User: How does this minibinder sit on its target, arsenate reductase from a Euryarchaeota archaeon?

Target: MIIYHFNRCSKSRNALNVLLNNNIEHTVVDYQKNPLDMDVIADLINRSNHKAIDFVRMSKETTIDRDASNDTIIDYLSNHPKFLQRPILDDGVHVIIARPLELLGGMPKLSHLFATE

Starting design: SREAEYLAEFEAAFAAFDKNKKDAEAVEIYYPKPHLILQEFVRERRRLGFTDEGGTPESDRLQKEMIKAWRRFLKERNEALAAQ

Co-folded model of the target and the binder:
Amino acid sequence: MIIYHFNRCSKSRNALNVLLNNNIEHTVVDYQKNPLDMDVIADLINRSNHKAIDFVRMSKETTIDRDASNDTIIDYLSNHPKFLQRPILDDGVHVIIARPLELLGGMPKLSHLFATE
Amino acid sequence: SREAEYLAEFEAAFAAFDKNKKDAEAVEIYYPKPHLILQEFVRERRRLGFTDEGGTPESDRLQKEMIKAWRRFLKERNEALAAQ
Repeated sequence: MIIYHFNRCSKSRNALNVLLNNNIEHTVVDYQKNPLDMDVIADLINRSNHKAIDFVRMSKETTIDRDASNDTIIDYLSNHPKFLQRPILDDGVHVIIARPLELLGGMPKLSHLFATE
Repeated sequence: SREAEYLAEFEAAFAAFDKNKKDAEAVEIYYPKPHLILQEFVRERRRLGFTDEGGTPESDRLQKEMIKAWRRFLKERNEALAAQ
């Protein structure tokens, strides 16, 4: 499993801790130090149930329209890694932005951890 | 509110899943819809400027209810898959 991670983000740390505490084999990608190429970002979006705009961490500093095309969003994120939404988990088939954390229940290896009352 | 509408839509999609969960073909038809509705709910909170932890008291209550409903759905889905 791959986690696209930013250690100063509490949501990103919470998702990483789910993997660590349950002994899930994983690779941590520091996407701000190692920016993702456009083809990687496109693949993450295409294998997810999220809209492309969901992969943008919107703030006062973002300069992208909410109605931007997928190609515009992909280009933007490849040039502005700090605006990639985090954490992103990828099990090779499924891609999930863990916001809220409970969305990880959509991952087969993690689903039992969230399938509770 | 739009958040309340998404919660109601989630519960309706869950009810449709629950009625059809014994039929493997029907499970595939009804299975993705609760996940997609949850994502629309999350987008609505973001559109309103709320975070995962912070909005109005009513919005935060609706988020707690949505997460509870999602956990119930995952439980029923996993049980239905295990029975096949």

Model: All structures here, and all verdicts on binding, are computed rather than measured. The binder's second helix lies against target Asn49 to Asp54 and Leu103, and an acidic loop meets target Lys11 and Arg99. Its third helix follows the target from Pro100 to Glu117. Each round alters the template, meaning the best design so far.

User: What does Arg43Ala + Leu74Phe do?

Model: Predicted affinity decreases sharply. In the template, Arg43 forms a salt bridge with target Asp54, while Leu74 nestles against target Gly105, Phe114 and Ala115. The variant cannot be placed reliably. Lost charge or added bulk could be responsible.

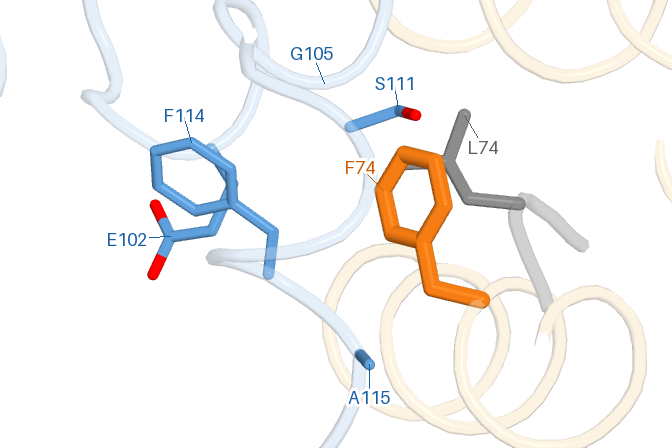
Leu74Phe, with the old side chain gray, the new one orange, and target residues including Gly105 and Phe114 blue. Here and below, any dashes link polar atoms that lie close in one sampled model; the description keeps to bonds found in a majority of the models.

User: And Glu53Arg + Leu74Met?

Model: It scores far below the template, with no dependable binding arrangement. Binder Glu53 pairs with target Lys11, which arginine would probably repel, and flexible methionine may fit less snugly than leucine.

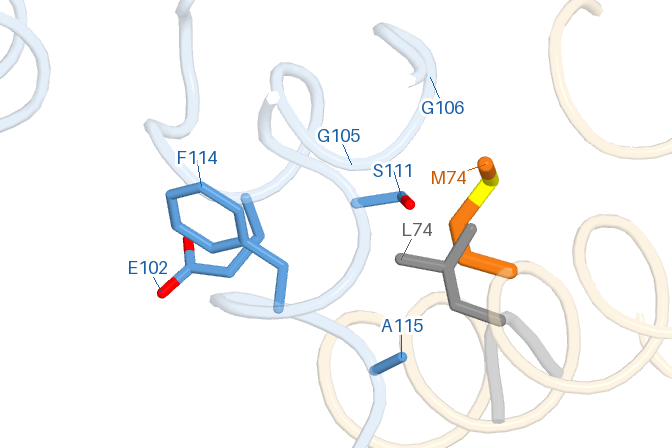
Leu74Met beside target Gly105, Phe114 and Ala115.

User: What about Ala4Arg + Asn78Lys?

Model: This is predicted to boost binding, and it becomes the template. Binder position 78 trades a hydrogen bond to target Ser111 for packing against His112 and Ala115. Position 4 has no lasting contact either way, so Lys78 is the likelier contributor, though it is not tested alone. Elsewhere, binder Tyr31 and His35 gain contact with target Gly106, while binder Glu40 loses its salt bridge to target Lys51.

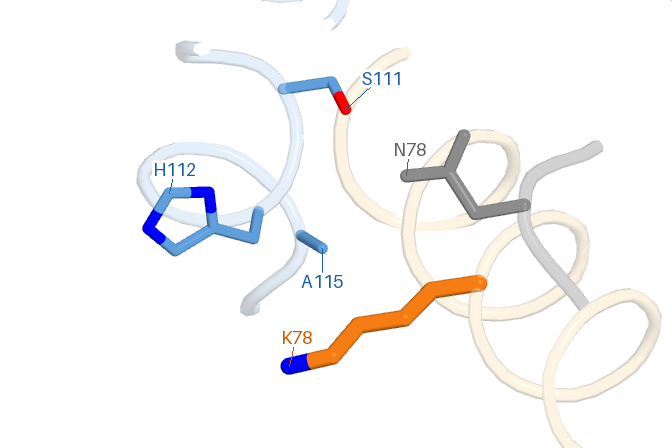
Asn78Lys with target Ser111, His112 and Ala115.

User: How does Glu53Leu + Trp70Phe fare?

Model: It is expected to be a much weaker binder. Leucine gives up the salt bridge to target Lys11. Phenylalanine still touches target Glu102, but lacks the ring NH that tryptophan offers to that backbone, and no longer covers Gly105 and Gly106. Either loss could matter.

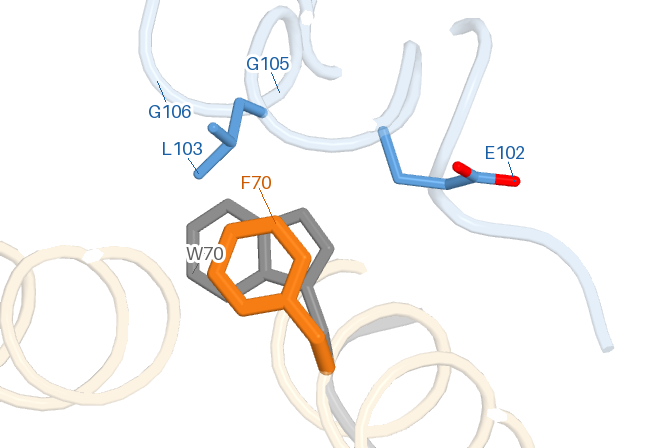
Trp70Phe near target Glu102, Gly105 and Gly106.

User: What happens with Leu38Tyr + Ile67Ala?

Model: It is far inferior by the score. Tyrosine keeps leucine's contact with target Leu103 and adds Pro100, but alanine loses isoleucine's packing against Pro100 and Glu102. The added contact may not make up for the gap.

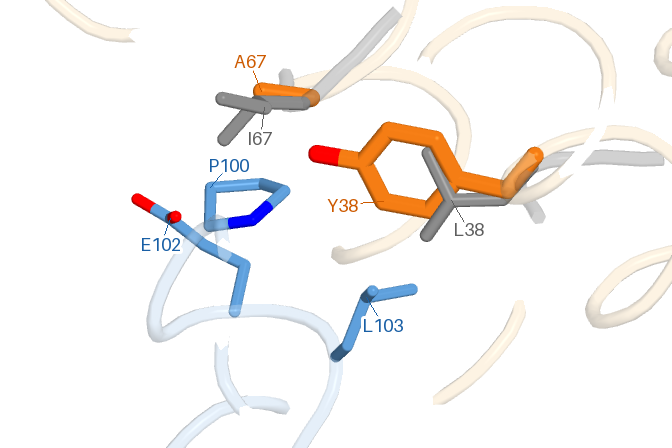
Leu38Tyr + Ile67Ala with target Pro100, Glu102 and Leu103.

User: And Gln39Asn + Ile67Lys?

Model: This is predicted to diminish binding greatly, and the binder's placement becomes uncertain. Binder Gln39 touches target Asn49 and hydrogen-bonds to His50, which shorter asparagine may not reach. Lysine also brings a charge to the nonpolar contact with target Pro100.

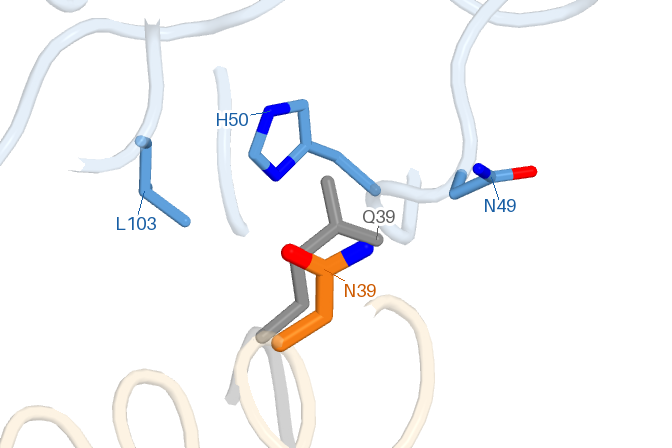
Gln39Asn, overlaid on the template's pose, near target Asn49 and His50.

User: What comes of Asp52Val + Leu74Arg?

Model: Predicted affinity decreases steeply, and no trustworthy complex emerges. Valine cannot reproduce aspartate's salt bridge to target Arg99, and arginine puts a long, charged chain where leucine supplies compact hydrophobic packing.

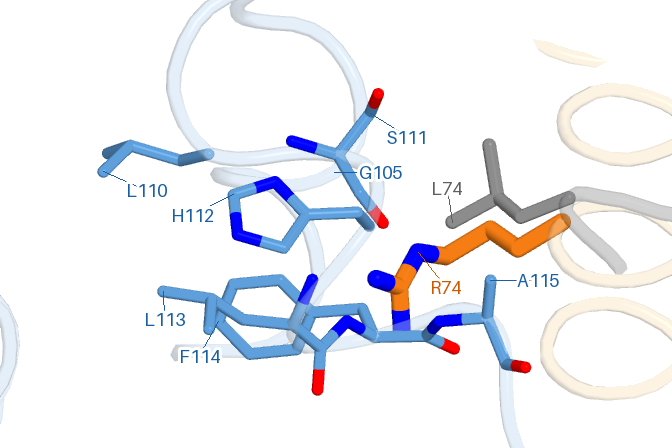
Leu74Arg, superimposed on the template's pose, beside target Gly105, Phe114 and Ala115.

User: How about Arg43Tyr + Arg71Tyr?

Model: It scores far below the template, without a convincing fit. Binder Arg43 pairs with target Asp54, and binder Arg71 with target Glu102, also hydrogen-bonding to Thr116. Neutral tyrosines can form neither salt bridge, which plausibly loosens both helices' hold.

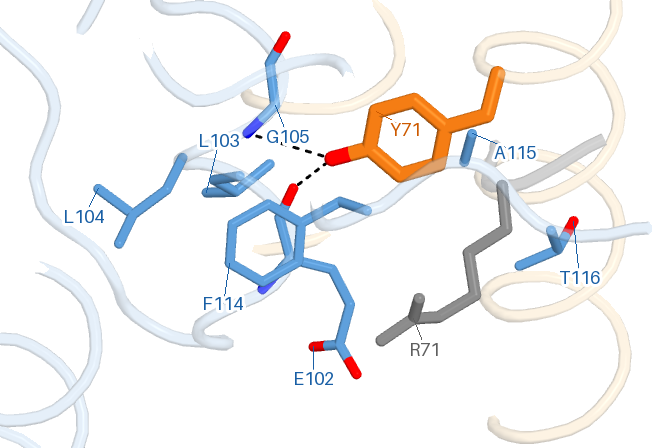
Arg71Tyr with target Glu102, Phe114 and Thr116.

User: And Arg43Met + Arg72Glu?

Model: It is inferior by the score. Methionine still rests against target Asp54 but loses the salt bridge, and binder position 72 loses a faint contact with target Glu117. Binder Tyr30 gains contacts while Tyr31 and His35 leave target Gly106. The result suggests that packing alone does not replace arginine's charge, though Glu72 could also repel target Glu117.

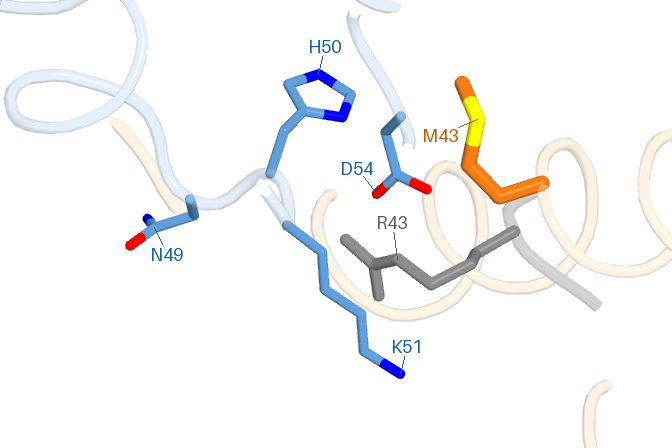
Arg43Met beside target Lys51 and Asp54.

User: What does a round with Gln39Thr + Leu74Lys give?

Model: A much weaker binder is expected, and its position is unresolved. Threonine may be too short for glutamine's hydrogen bond to target His50, while lysine would carry a charge into the patch around target Phe114.

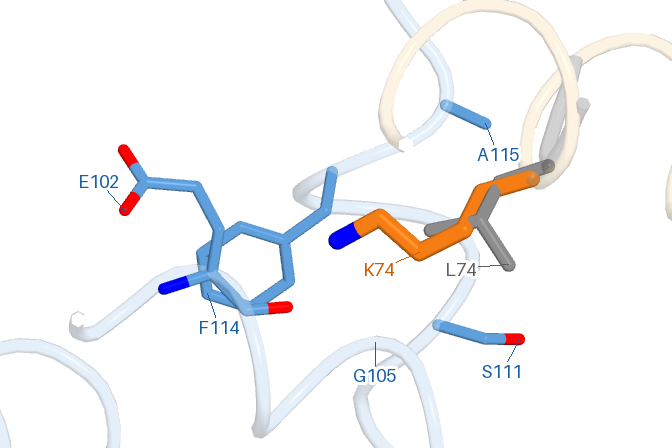
Leu74Lys, laid over the template's pose, near target Gly105, Phe114 and Ala115.

User: And Arg46Thr + Leu74Glu?

Model: This is predicted to diminish binding severely, leaving no reliable arrangement. Threonine removes a salt bridge to target Asp54. Glutamate would probably be costly to bury in leucine's nonpolar site, as a positive charge would be.

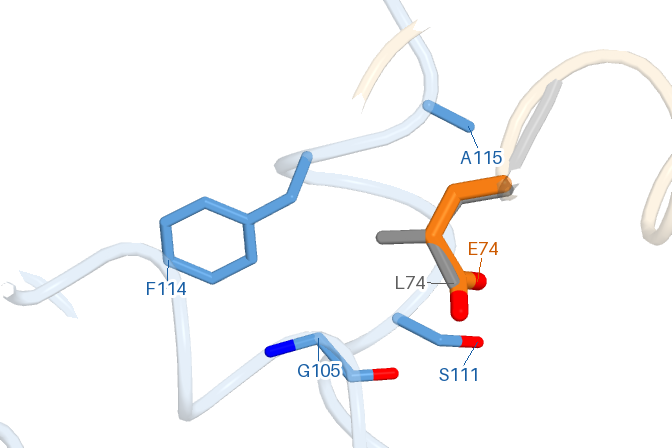
Leu74Glu, overlaid on the template's pose, with target Gly105, Phe114 and Ala115.

User: What about Pro32His + His35Phe?

Model: Predicted affinity increases, and both substitutions join the template. Phenylalanine keeps histidine's contacts with target Ile96 and Gly106 and adds Leu103, so a nonpolar ring seems to suit this hydrophobic patch. Binder Gln39 shifts its hydrogen bond from target His50 to Asn49. Binder position 32 has no persistent contact before or after, but replacing proline could affect the helix, so the credit cannot be divided.

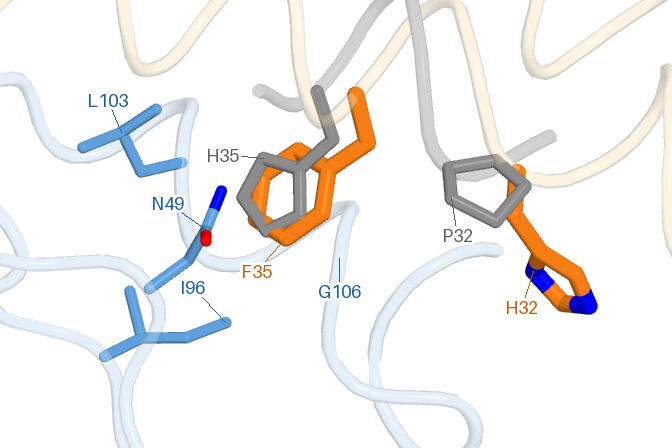
Pro32His + His35Phe with target Ile96, Leu103 and Gly106.

User: How does Arg71Lys + Lys75Arg do?

Model: It scores far below the new template, although both charges are preserved. Arg75 retains the contact with target Ala115 and the salt bridge to Glu117. Lys71, however, only grazes the target, whereas arginine pairs with Glu102 and hydrogen-bonds to Thr116 and the Phe114 backbone. Arginine's broad, forked tip probably serves several partners in a way lysine cannot.

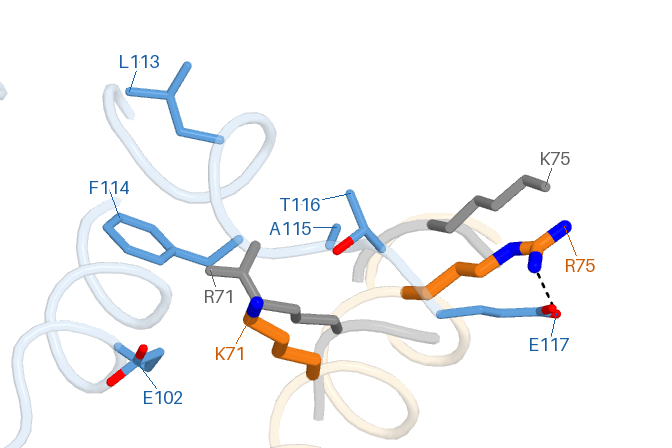
Arg71Lys + Lys75Arg beside target Glu102, Phe114, Thr116 and Glu117.

User: And Asp52Gln + Arg71Tyr?

Model: It is far inferior by the score, with no credible placement. In this template, Asp52 bridges to both target Lys11 and Arg99. Neutral glutamine forfeits that charge pairing, and tyrosine is unlikely to rebuild arginine's network around target Glu102.

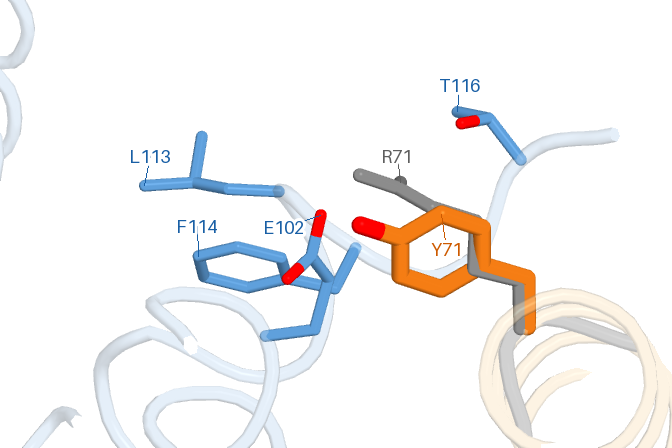
Arg71Tyr, superimposed on the template's pose, near target Glu102, Phe114 and Thr116.

User: What happens with Arg43Trp + Ile67Gly?

Model: Predicted affinity decreases greatly, and the complex is ill defined. Tryptophan replaces an arginine that engages target Asp54 and the Asn49 backbone. Glycine removes the packing against target Glu102 and may destabilize the binder's third helix.

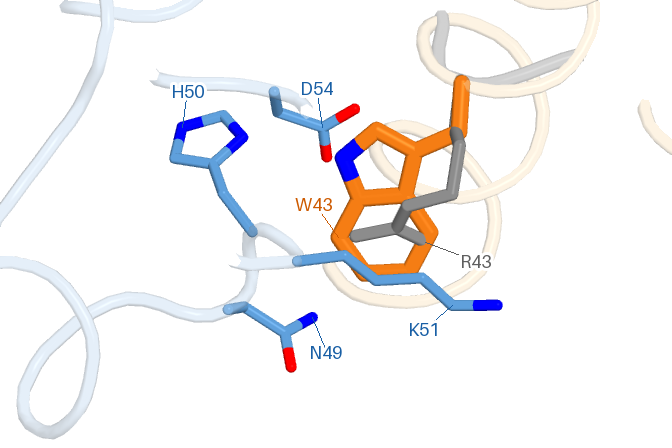
Arg43Trp, laid over the template's pose, with target Asn49, Lys51 and Asp54.

User: How about Leu74Phe + Arg77Met?

Model: It is expected to be a far weaker binder, and its placement is unclear. Binder Arg77 only brushes target Gly105 and Ser111, so suspicion falls on phenylalanine, which may be too bulky for leucine's site. The pair does not prove it.

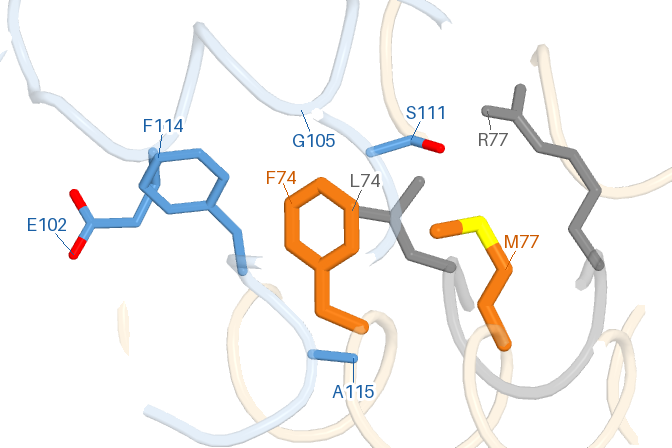
Leu74Phe + Arg77Met near target Gly105, Ser111 and Phe114.

User: And Arg72His + Lys78Val?

Model: This scores far below the template. Histidine loses a marginal contact with target Glu117, and valine exchanges light contacts with target His112 and Ala115 for Ser111. Binder Gln39 and Arg46 also lose hydrogen bonds to the target. Valine is a poor helix former, but the local contacts do not explain so large a drop.

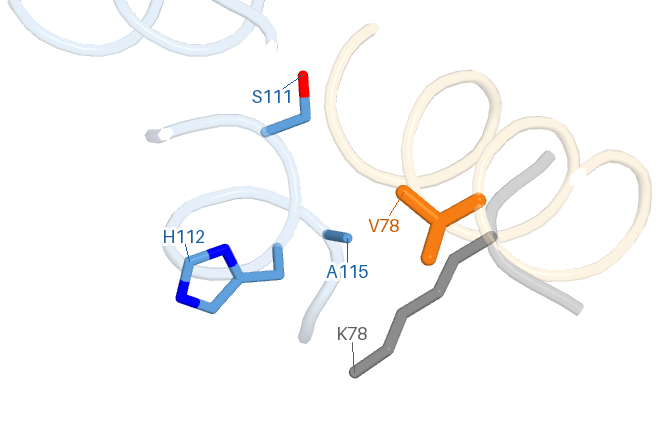
Lys78Val with target Ser111, His112 and Ala115.

User: Which design is best overall?

Model: The one carrying Ala4Arg + Pro32His + His35Phe + Asn78Lys. It scores far above the start, and its interface is predicted with confidence.

Final design: SREREYLAEFEAAFAAFDKNKKDAEAVEIYYHKPFLILQEFVRERRRLGFTDEGGTPESDRLQKEMIKAWRRFLKERKEALAAQ

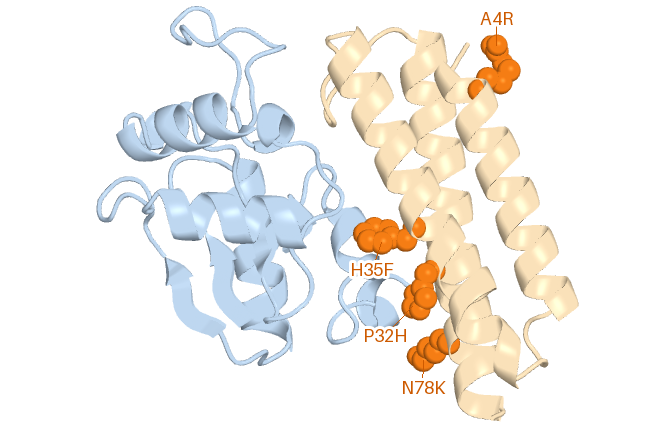
The final complex, with the target pale blue, the binder pale orange, and side chains that differ from the start as orange spheres.

User: What does this target want from a binder?

Model: The predictions favor a hydrophobic center bordered by matched charges, though paired substitutions leave each position's role an inference. In the center, binder Phe35, Leu38 and Val42 cover target Ile96, Leu103 and Pro100. Binder Ile67 and Trp70 lie against target Glu102, the tryptophan adding a backbone hydrogen bond, and binder Leu74 fits against target Gly105, Phe114 and Ala115.

Around that center, they favor arginines at binder 43 and 46 for target Asp54, arginine at 71 for Glu102, a positive charge at 75 for Glu117, acids at 52 and 53 for Lys11 and Arg99, and glutamine at 39 for Asn49. They argue against neutralizing or reversing those salt bridges, shrinking 67 or 70, and putting bulk or charge at 74. Even the mild-looking Leu74Met and Arg71Lys appear only in designs predicted to bind far more weakly.